User: Which surface of the DUF2171 domain-containing protein from a Nitrososphaerota archaeon does this antibody Fv cover?

Target: MNHISHEQYHKLGPNPKKEARGINDYDLGEVHEVEPDIVVTKKGVLDKGKFYLPKSLVNRFDGDKVLFSISKEDAEFYRKD

Starting antibody: VH: QVQLLESGAVLARPGTSVKISCKASGFTFTSSIIHWVKQRPGQGLEWIGGNLPSIDISMYDPKFQGRVTITADTSTSTVFMELSSLRSEDTAVYYCARLDIVTSSYWGQGTLVTVSS VL: DIQMTQSPSSLSASVGDRVTITCKASQDIYGGVSWYQQKPEKAPKSLIYYTDSLEDGVPSRFSGSGSGTDYTLTISSLQPEDFATYYCLQYGFRSLTFGGGTKVEIK

Modelled complex:
């Protein structure tokens, strides 16, 4: 089974517009900002909640998507409005 | 250069509390998860919990839930761990650490807490 | 919560030996495994992250592998400076779990 290497995480760098999805295609919005340990995603209209997802949860890149190994329930733990 | 600098050793009595600190520099504090790890003399590493400062959430191992509080002060880039109702088995070295899966991990030097009657 | 069973708890080996240390998770772990080396009275040092990615400055004799629940750290030819205690760590969830450690001693 493949997993994302250290080198592949650089693909998140200056390209914050990738779609973000969790387990069972749960909508995490789009990548808004990439920080040292965190990928910040934003769902919905301006000033609405953001997900502050540990990079450890990135499973793979699939075209224009970043797929996170996180359930809907656990994603809410990392959310801040 | 990344640095995690912990507060000094503590001698405490059973039943009291201790609060130790970990000052971070050389990386973006608010977006980094800082963890605390316990190691009793001659024993293995044990995860206590962690904090993500940007949204001020803390996560804890169930064994420590209720006795440990991990907080952060973003103005000083410092994470704190407070352990209450101290007992002899709390005698240990406590490390703060940035445990990353995509870049290097970094550890503080360790804080010795000694609980003696 | 995820349990990490690390084996063996200790082993004796000679310089030049191939050493294999394993960690088994109680369930499939998404974030993978990292491996740490610790010498007496020192903080742990990171060796391997995300199952098999070598940290900068770590000798190539260290390697990691695994998937699902089963993960391995291998030292292909043990050197004198490799006598230490090794730990795996699972960190793909809201909580983290260290393995119990493996003490590698000189035979």
């Amino acid at each position: 089974m493949n997993h994302i290497s250290h080198e592949q995480y650089h693909k998140l760098g200056p390209n914050p517009k990738k779609e973000a999805r969790g387990i069972n295609d749960y909508d995490l919005g789009e990548v808004h900002e990439v920080e040292p340990d965190i990928v910040v995603t934003k769902k919905g209209v301006l000033d609405k909640g953001k997900f502050y997802l540990p990079k450890s949860l990135v499973n793979r890149f699939d075209g224009d998507k970043v797929l996170f190994s996180i359930s809907k329930e656990d994603a809410e733990f990392y959310r801040k409005d | 250069q990344v640095q995690l600098l912990e507060s000094g050793a503590v001698l405490a009595r059973p039943g009291t509390s201790v609060k130790i600190s970990c000052k971070a520099s050389g990386f973006t504090f608010t977006s980094s998860i800082i963890h605390w790890v316990k190691q009793r003399p001659g024993q293995g590493l044990e995860w206590i919990g962690g904090n993500l400062p940007s949204i001020d959430i803390s996560m804890y191992d169930p064994k420590f839930q209720g006795r440990v509080t991990i907080t952060a002060d973003t103005s000083t880039s410092t994470v704190f761990m407070e352990l209450s109702s101290l007992r002899s088995e709390d005698t240990a070295v406590y490390y703060c650490a940035r445990l990353d899966i995509v870049t290097s991990s970094y550890w503080g030097q360790g804080t010795l807490v000694t609980v003696s009657s | 919560d995820i349990q990490m069973t690390q084996s063996p708890s200790s082993l004796s080996a000679s310089v030049g030996d191939r050493v294999t240390i394993t960690c088994k998770a109680s369930q499939d772990i998404y974030g993978g495994v990292s491996w740490y080396q610790q010498k007496p009275e020192k903080a742990p040092k990171s060796l391997i992250y995300y199952t098999d990615s070598l940290e900068d400055g770590v000798p190539s004799r260290f390697s990691g592998s695994g998937s699902g629940t089963d993960y391995t750290l291998t030292i292909s030819s043990l050197q004198p400076e490799d006598f230490a205690t090794y730990y795996c760590l699972q960190y793909g969830f809201r909580s983290l779990t260290f393995g119990g450690g493996t003490k590698v001693e000189i035979k």

Reply: The heavy chain covers the target's acidic stretch from Glu35 to Asp37, nearby Ile38, and the rings of Tyr52, Phe77 and Tyr78. The light chain reaches the target's His3, Ser56, Ser69 and Asp74. All structures and binding outcomes here are computer predictions, not laboratory measurements. Numbering runs sequentially along each chain, and residues without a chain label belong to the target.

User: What do heavy-chain p.Ser54Lys and light-chain p.Phe93Leu do?

Reply: Predicted binding is stronger, making this the best design so far. In CDR-H2, heavy-chain Ser54 only grazes the target, whereas lysine forms a salt bridge with Glu35 and rests against Tyr52. In CDR-L3, light-chain Leu93 replaces a loosely engaged ring, meeting Ile70 and Asp74 while its backbone hydrogen-bonds to Tyr78. Either change could be responsible.

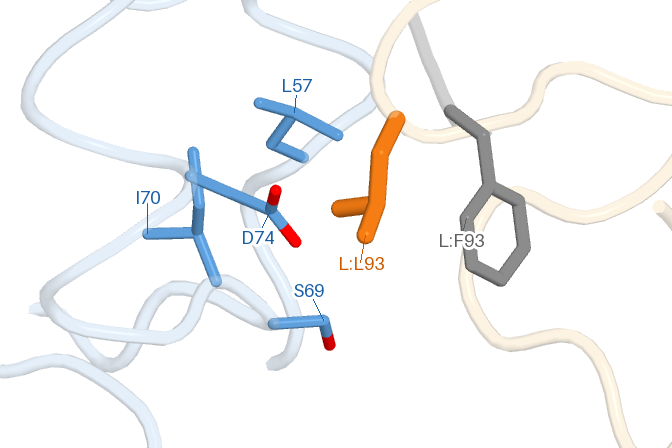
Light-chain p.Phe93Leu is shown near target Leu57, Ile70 and Asp74, with the old side chain gray, the new one orange and target residues blue. The close-ups each come from a single predicted structure, whose polar contacts are dashed; a bond that most other predictions lack is treated as absent in the text.

User: What about light-chain p.Tyr50Leu with p.Gly92Leu?

Reply: Predicted affinity falls, so neither is kept. Light-chain Tyr50, in CDR-L2, lies against His3 and Ile4 and hydrogen-bonds to the Ile4 backbone. Leucine has no polar group for that bond and contacts Tyr9 instead. Light-chain Leu92 only brushes Ser69, and its neighbour loses the backbone bond to Tyr78.

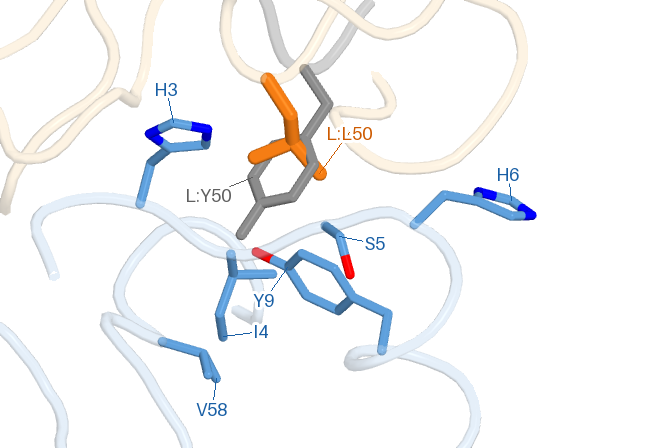
Light-chain p.Tyr50Leu is shown with target His3, Ile4 and Tyr9.

User: And heavy-chain p.Lys54Ser with p.Thr103Ser?

Reply: The pair is predicted to weaken binding and is dropped. Heavy-chain Ser54 still touches Tyr52 and gains a backbone hydrogen bond to Lys80, but the Glu35 salt bridge disappears. Heavy-chain position 103 makes no steady contact either way, so the lost charge is the likelier cause.

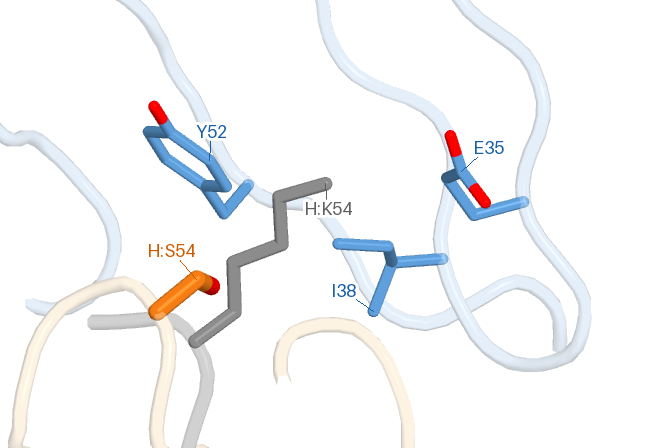
Heavy-chain p.Lys54Ser is shown with target Glu35, Ile38 and Tyr52.

User: How does heavy-chain p.Ser58Pro fare with light-chain p.Tyr50Phe?

Reply: This mutant is predicted to be severely damaging and is discarded. It cannot be placed reliably on the target, so its contacts are unknown. Phenylalanine lacks the hydroxyl available for bonding to Ile4, while proline could distort CDR-H2 near Phe77.

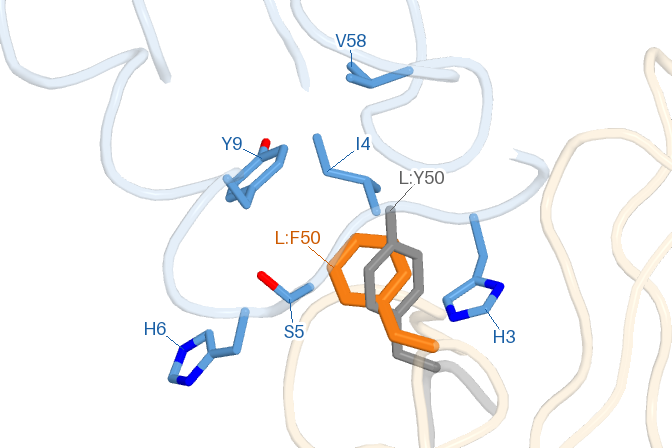
Light-chain p.Tyr50Phe is shown with target His3, Ile4 and Tyr9.

User: What happens with heavy-chain p.Val102Glu and light-chain p.Tyr30Leu?

Reply: They are predicted to be tolerated, with no clear gain, and are not adopted. In CDR-H3, glutamate keeps valine's contacts with Tyr9 and Lys55, adding His6 and a salt bridge to Lys55. Light-chain Leu30 touches Ser69, as tyrosine does. Contacts lost elsewhere, with Ile38 and His6, may offset the new bridge.

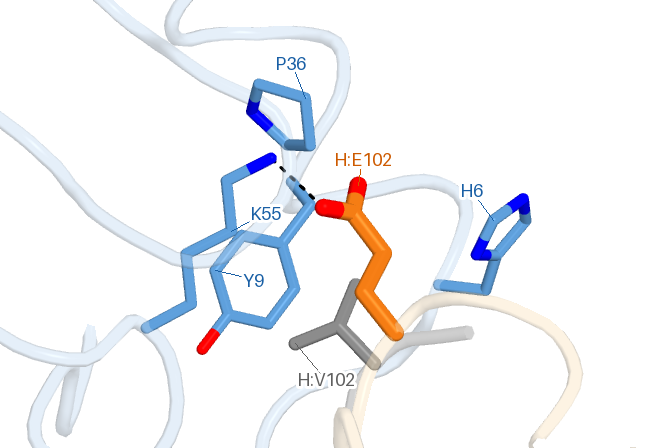
Heavy-chain p.Val102Glu is shown with target His6, Tyr9 and Lys55.

User: Suppose heavy-chain p.Lys54Ser comes with p.Arg98Phe?

Reply: Predicted binding is far weaker, with no trustworthy model of the complex, and both are rejected. They remove the positive charges paired with Glu35 and Asp37, respectively. Since the same serine appears in a less damaged mutant, losing heavy-chain Arg98 probably adds considerable harm.

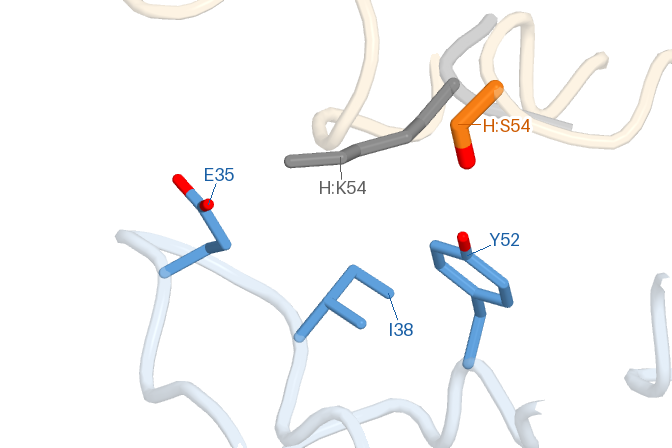
Heavy-chain p.Lys54Ser is shown beside target Glu35, Ile38 and Tyr52.

User: What about heavy-chain p.Ser58Thr with light-chain p.Tyr91Ser?

Reply: The predicted effect is negative, so the best design so far stands. Light-chain Tyr91 sits against Ser56, which the much smaller serine only skims, plausibly leaving a gap. Heavy-chain position 58 remains marginal to Phe77, while heavy-chain Ile33 loses a backbone hydrogen bond to Asp37.

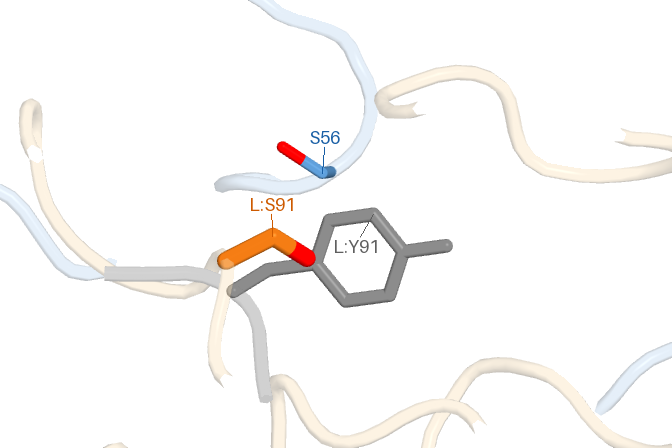
Light-chain p.Tyr91Ser is shown with target Ser56.

User: And heavy-chain p.Ile57Val with light-chain p.Gly92Phe?

Reply: Predicted affinity drops, and these are set aside. The shorter heavy-chain Val57 keeps Phe77 but no longer reaches Tyr78. Light-chain Phe92 gains contact with Ser69, yet hydrogen bonds to Asp37 and His6 vanish elsewhere. Both bulky replacements for light-chain Gly92 accompany losses, hinting that the loop suits glycine.

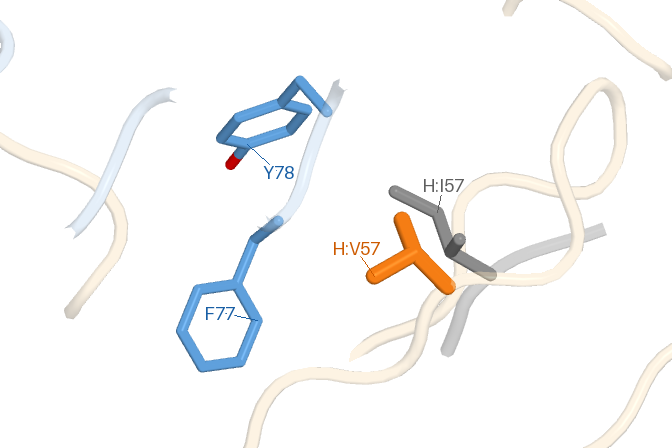
Heavy-chain p.Ile57Val is shown with target Phe77 and Tyr78.

User: What follows from heavy-chain p.Ile55Tyr and p.Asp100Glu?

Reply: They are predicted to weaken binding sharply and are not retained. No dependable binding arrangement emerges, so explanations are tentative. Heavy-chain Ile55 nestles among Tyr52, Tyr78 and Lys80, where a ring may not fit. Glutamate lengthens an acidic side chain already close to the like-charged Asp37.

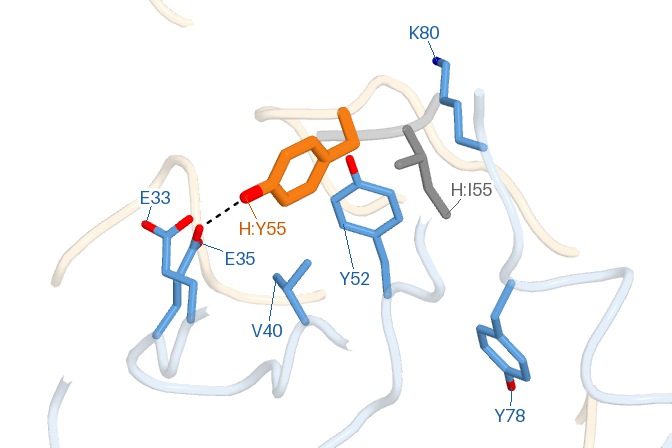
Heavy-chain p.Ile55Tyr is shown with target Tyr52, Tyr78 and Lys80.

User: How about heavy-chain p.Thr28Ser with p.Ser31Gly?

Reply: These CDR-H1 changes are predicted to be advantageous, giving a new best design so far. Heavy-chain Ser28 preserves the Pro36 contact. Heavy-chain Gly31 trades contacts with Glu35 and Ile38 for a hydrogen bond between its backbone and that of Asp37, perhaps because glycine allows a closer approach. Heavy-chain Ile33 now meets Ile38, heavy-chain Leu52 reaches Tyr78, and heavy-chain Lys54 pairs with Glu33.

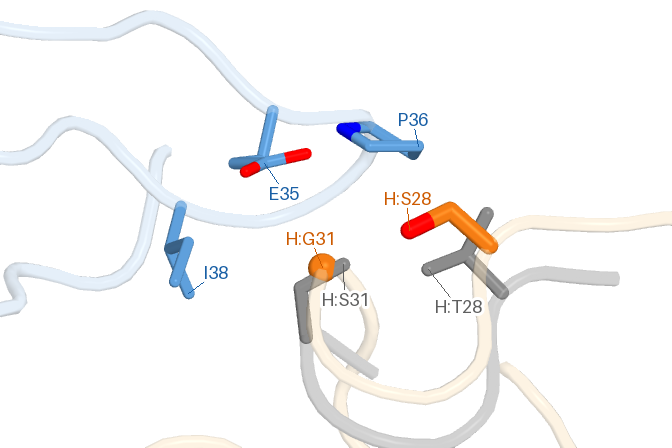
Heavy-chain p.Ser31Gly and p.Thr28Ser are shown with target Glu35, Pro36 and Ile38.

User: What do heavy-chain p.Ser28Thr and light-chain p.Arg94Gly do?

Reply: Predicted affinity falls steeply, so neither stays. Light-chain Arg94 lays its long side chain against Phe77 and Tyr78, which glycine cannot do, and neighbouring light-chain Leu93 loses its hold on Ile70 and Tyr78. Heavy-chain Thr28 only grazes Pro36, but earlier designs accommodate it, making the missing arginine the main suspect.

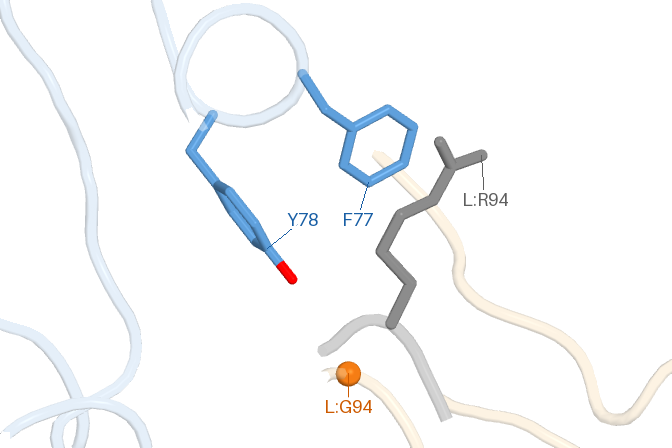
Light-chain p.Arg94Gly is shown with target Phe77 and Tyr78.

User: And heavy-chain p.Gly31Ser with p.Asp100Glu?

Reply: This mutant is predicted to be damaging and is passed over. Serine hydrogen-bonds to Glu35, but the backbone bond to Asp37 goes, along with neighbouring contacts to Pro36 and Ile38. Glutamate presses against Asp37, where repulsion may add to the cost.

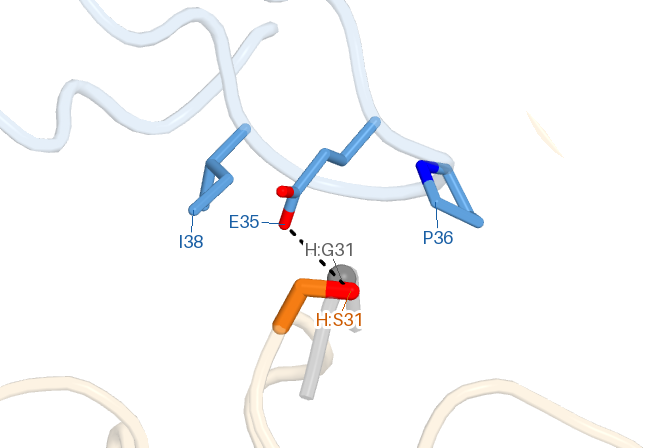
Heavy-chain p.Gly31Ser is shown with target Glu35, Pro36 and Ile38.

User: What about heavy-chain p.Leu52Tyr with p.Ile101Ala?

Reply: The predicted effect is strongly negative, and both are abandoned. The new tyrosine keeps Ile38 but exchanges Tyr78 for the target's Tyr52, and light-chain Arg94 also loses Tyr78. Alanine still touches Ser56, as isoleucine does. Poorer packing around Tyr78 may contribute, though the contacts hardly explain so large a fall.

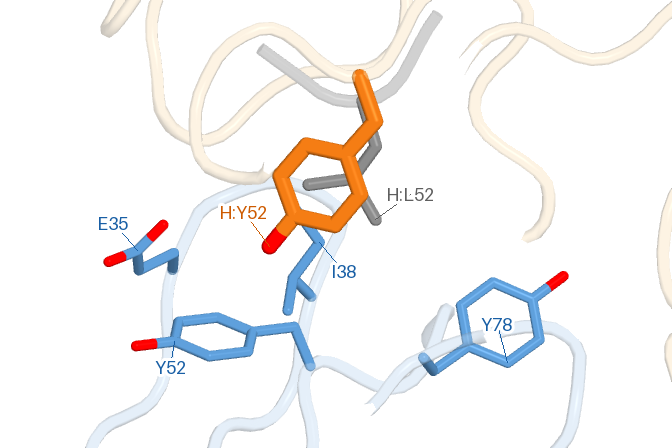
Heavy-chain p.Leu52Tyr is shown with target Ile38, Tyr52 and Tyr78.

User: How do light-chain p.Tyr91Phe and p.Leu93Val fare?

Reply: Together they are predicted to strengthen binding, and this becomes the best design so far. Phenylalanine holds the Ser56 contact, suggesting that the hydroxyl is dispensable. Valine keeps Ile70 and the backbone bond to Tyr78 while adding Leu57 and Asp74, so a compact hydrophobic residue seems to fit. Heavy-chain Val102 also gains a backbone bond to His6. The credit cannot be divided between the changes.

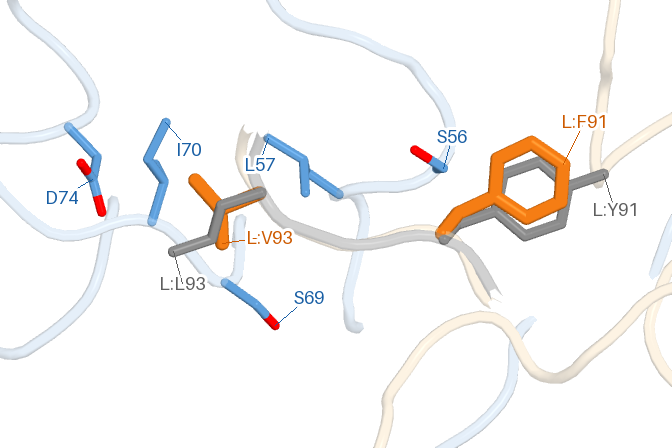
Light-chain p.Leu93Val and p.Tyr91Phe are shown with target Ser56, Leu57, Ile70 and Asp74.

User: What happens with heavy-chain p.Ile57Gln and light-chain p.Tyr50Arg?

Reply: Predicted binding is essentially unchanged, so they are not carried forward. Glutamine gives up Tyr78 but stays against Phe77 and hydrogen-bonds to its backbone. Arginine retains Ile4 contact, loses His3 and Ser5, and replaces the Ile4 hydrogen bond with bonds to Tyr9 and the Val58 backbone. New polar contacts may compensate at both sites.

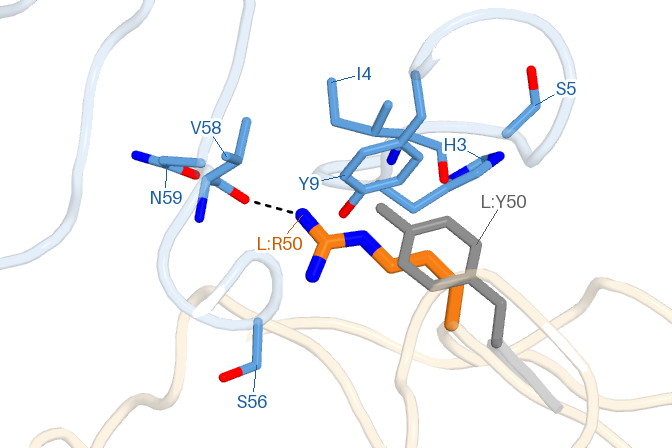
Light-chain p.Tyr50Arg is shown with target Ile4, Tyr9 and Val58.

User: And heavy-chain p.Ile57Leu with p.Ile101Thr?

Reply: The predicted effect is neutral, leaving the best design so far in place. Leucine spans Phe77 and Tyr78 like isoleucine, and threonine maintains the Ser56 contact. Both positions appear to allow some variety.

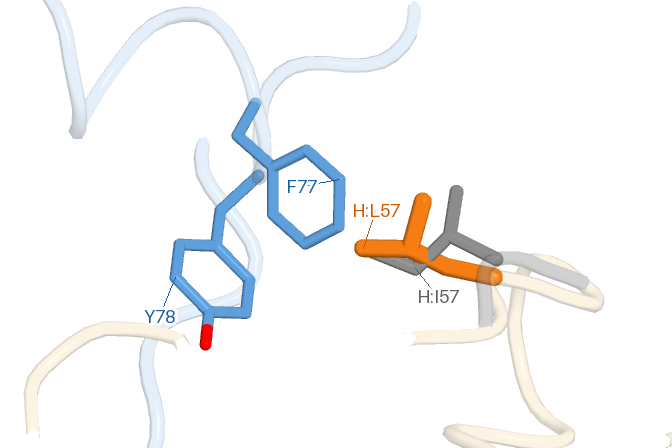
Heavy-chain p.Ile57Leu is shown with target Phe77 and Tyr78.

User: What about heavy-chain p.Gly31Pro with p.Ser58Asp?

Reply: Predicted binding is weaker, so these are left out. Proline touches Glu35, Pro36 and Ile38, but the backbone bond to Asp37 is lost, as with serine, and other heavy-chain contacts to Pro36, Ile38 and Tyr78 disappear. Heavy-chain Asp58 remains peripheral to Phe77, so its role is unclear.

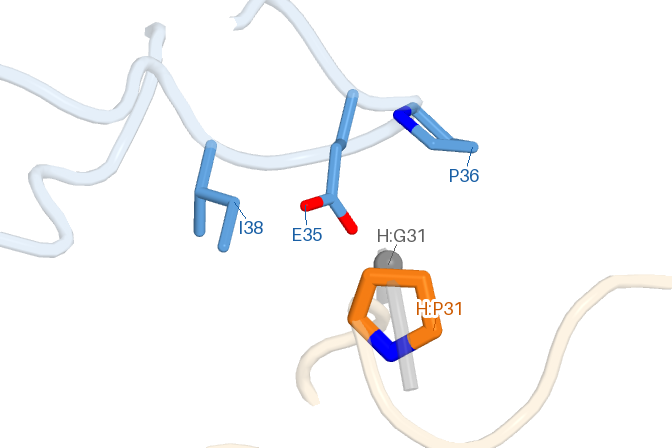
Heavy-chain p.Gly31Pro is shown with target Glu35, Pro36 and Ile38.

User: Which design is best overall?

Reply: It carries heavy-chain p.Thr28Ser, p.Ser31Gly and p.Ser54Lys with light-chain p.Tyr91Phe and p.Phe93Val. Its predicted binding is far stronger than the starting antibody's, although confidence in the modelled interface is moderate.

Final antibody: VH: QVQLLESGAVLARPGTSVKISCKASGFSFTGSIIHWVKQRPGQGLEWIGGNLPKIDISMYDPKFQGRVTITADTSTSTVFMELSSLRSEDTAVYYCARLDIVTSSYWGQGTLVTVSS VL: DIQMTQSPSSLSASVGDRVTITCKASQDIYGGVSWYQQKPEKAPKSLIYYTDSLEDGVPSRFSGSGSGTDYTLTISSLQPEDFATYYCLQFGVRSLTFGGGTKVEIK

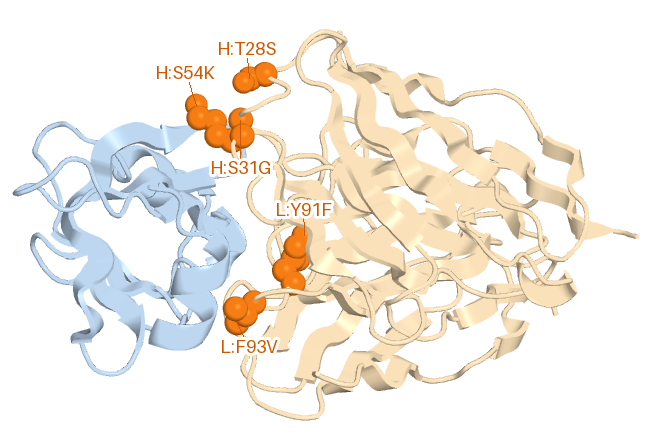
The whole final complex is shown with the target pale blue, the binder pale orange and side chains that differ from the start as orange spheres.

User: What does this target want from a binder?

Reply: Because the changes come in pairs, individual preferences are inferences. At the target's acidic stretch, the predictions favor positive heavy-chain Lys54 and Arg98 opposite Glu35 and Asp37, with heavy-chain Gly31 allowing a backbone bond. Around Ile38, Tyr52, Phe77 and Tyr78, they favor aliphatic side chains at heavy-chain positions 52 and 55, leucine, isoleucine or glutamine at heavy-chain 57, and the long light-chain Arg94.

Elsewhere on the light chain, they favor a ring at 91 against Ser56, a compact hydrophobic residue at 93 between Leu57 and Ile70, and a large hydrogen-bonding side chain at 50 beside Ile4 and Tyr9.

They argue against removing those positive charges, putting tyrosine at heavy-chain 52 or 55, lengthening heavy-chain Asp100 near Asp37, or replacing heavy-chain Gly31, heavy-chain Ser58 or light-chain Gly92.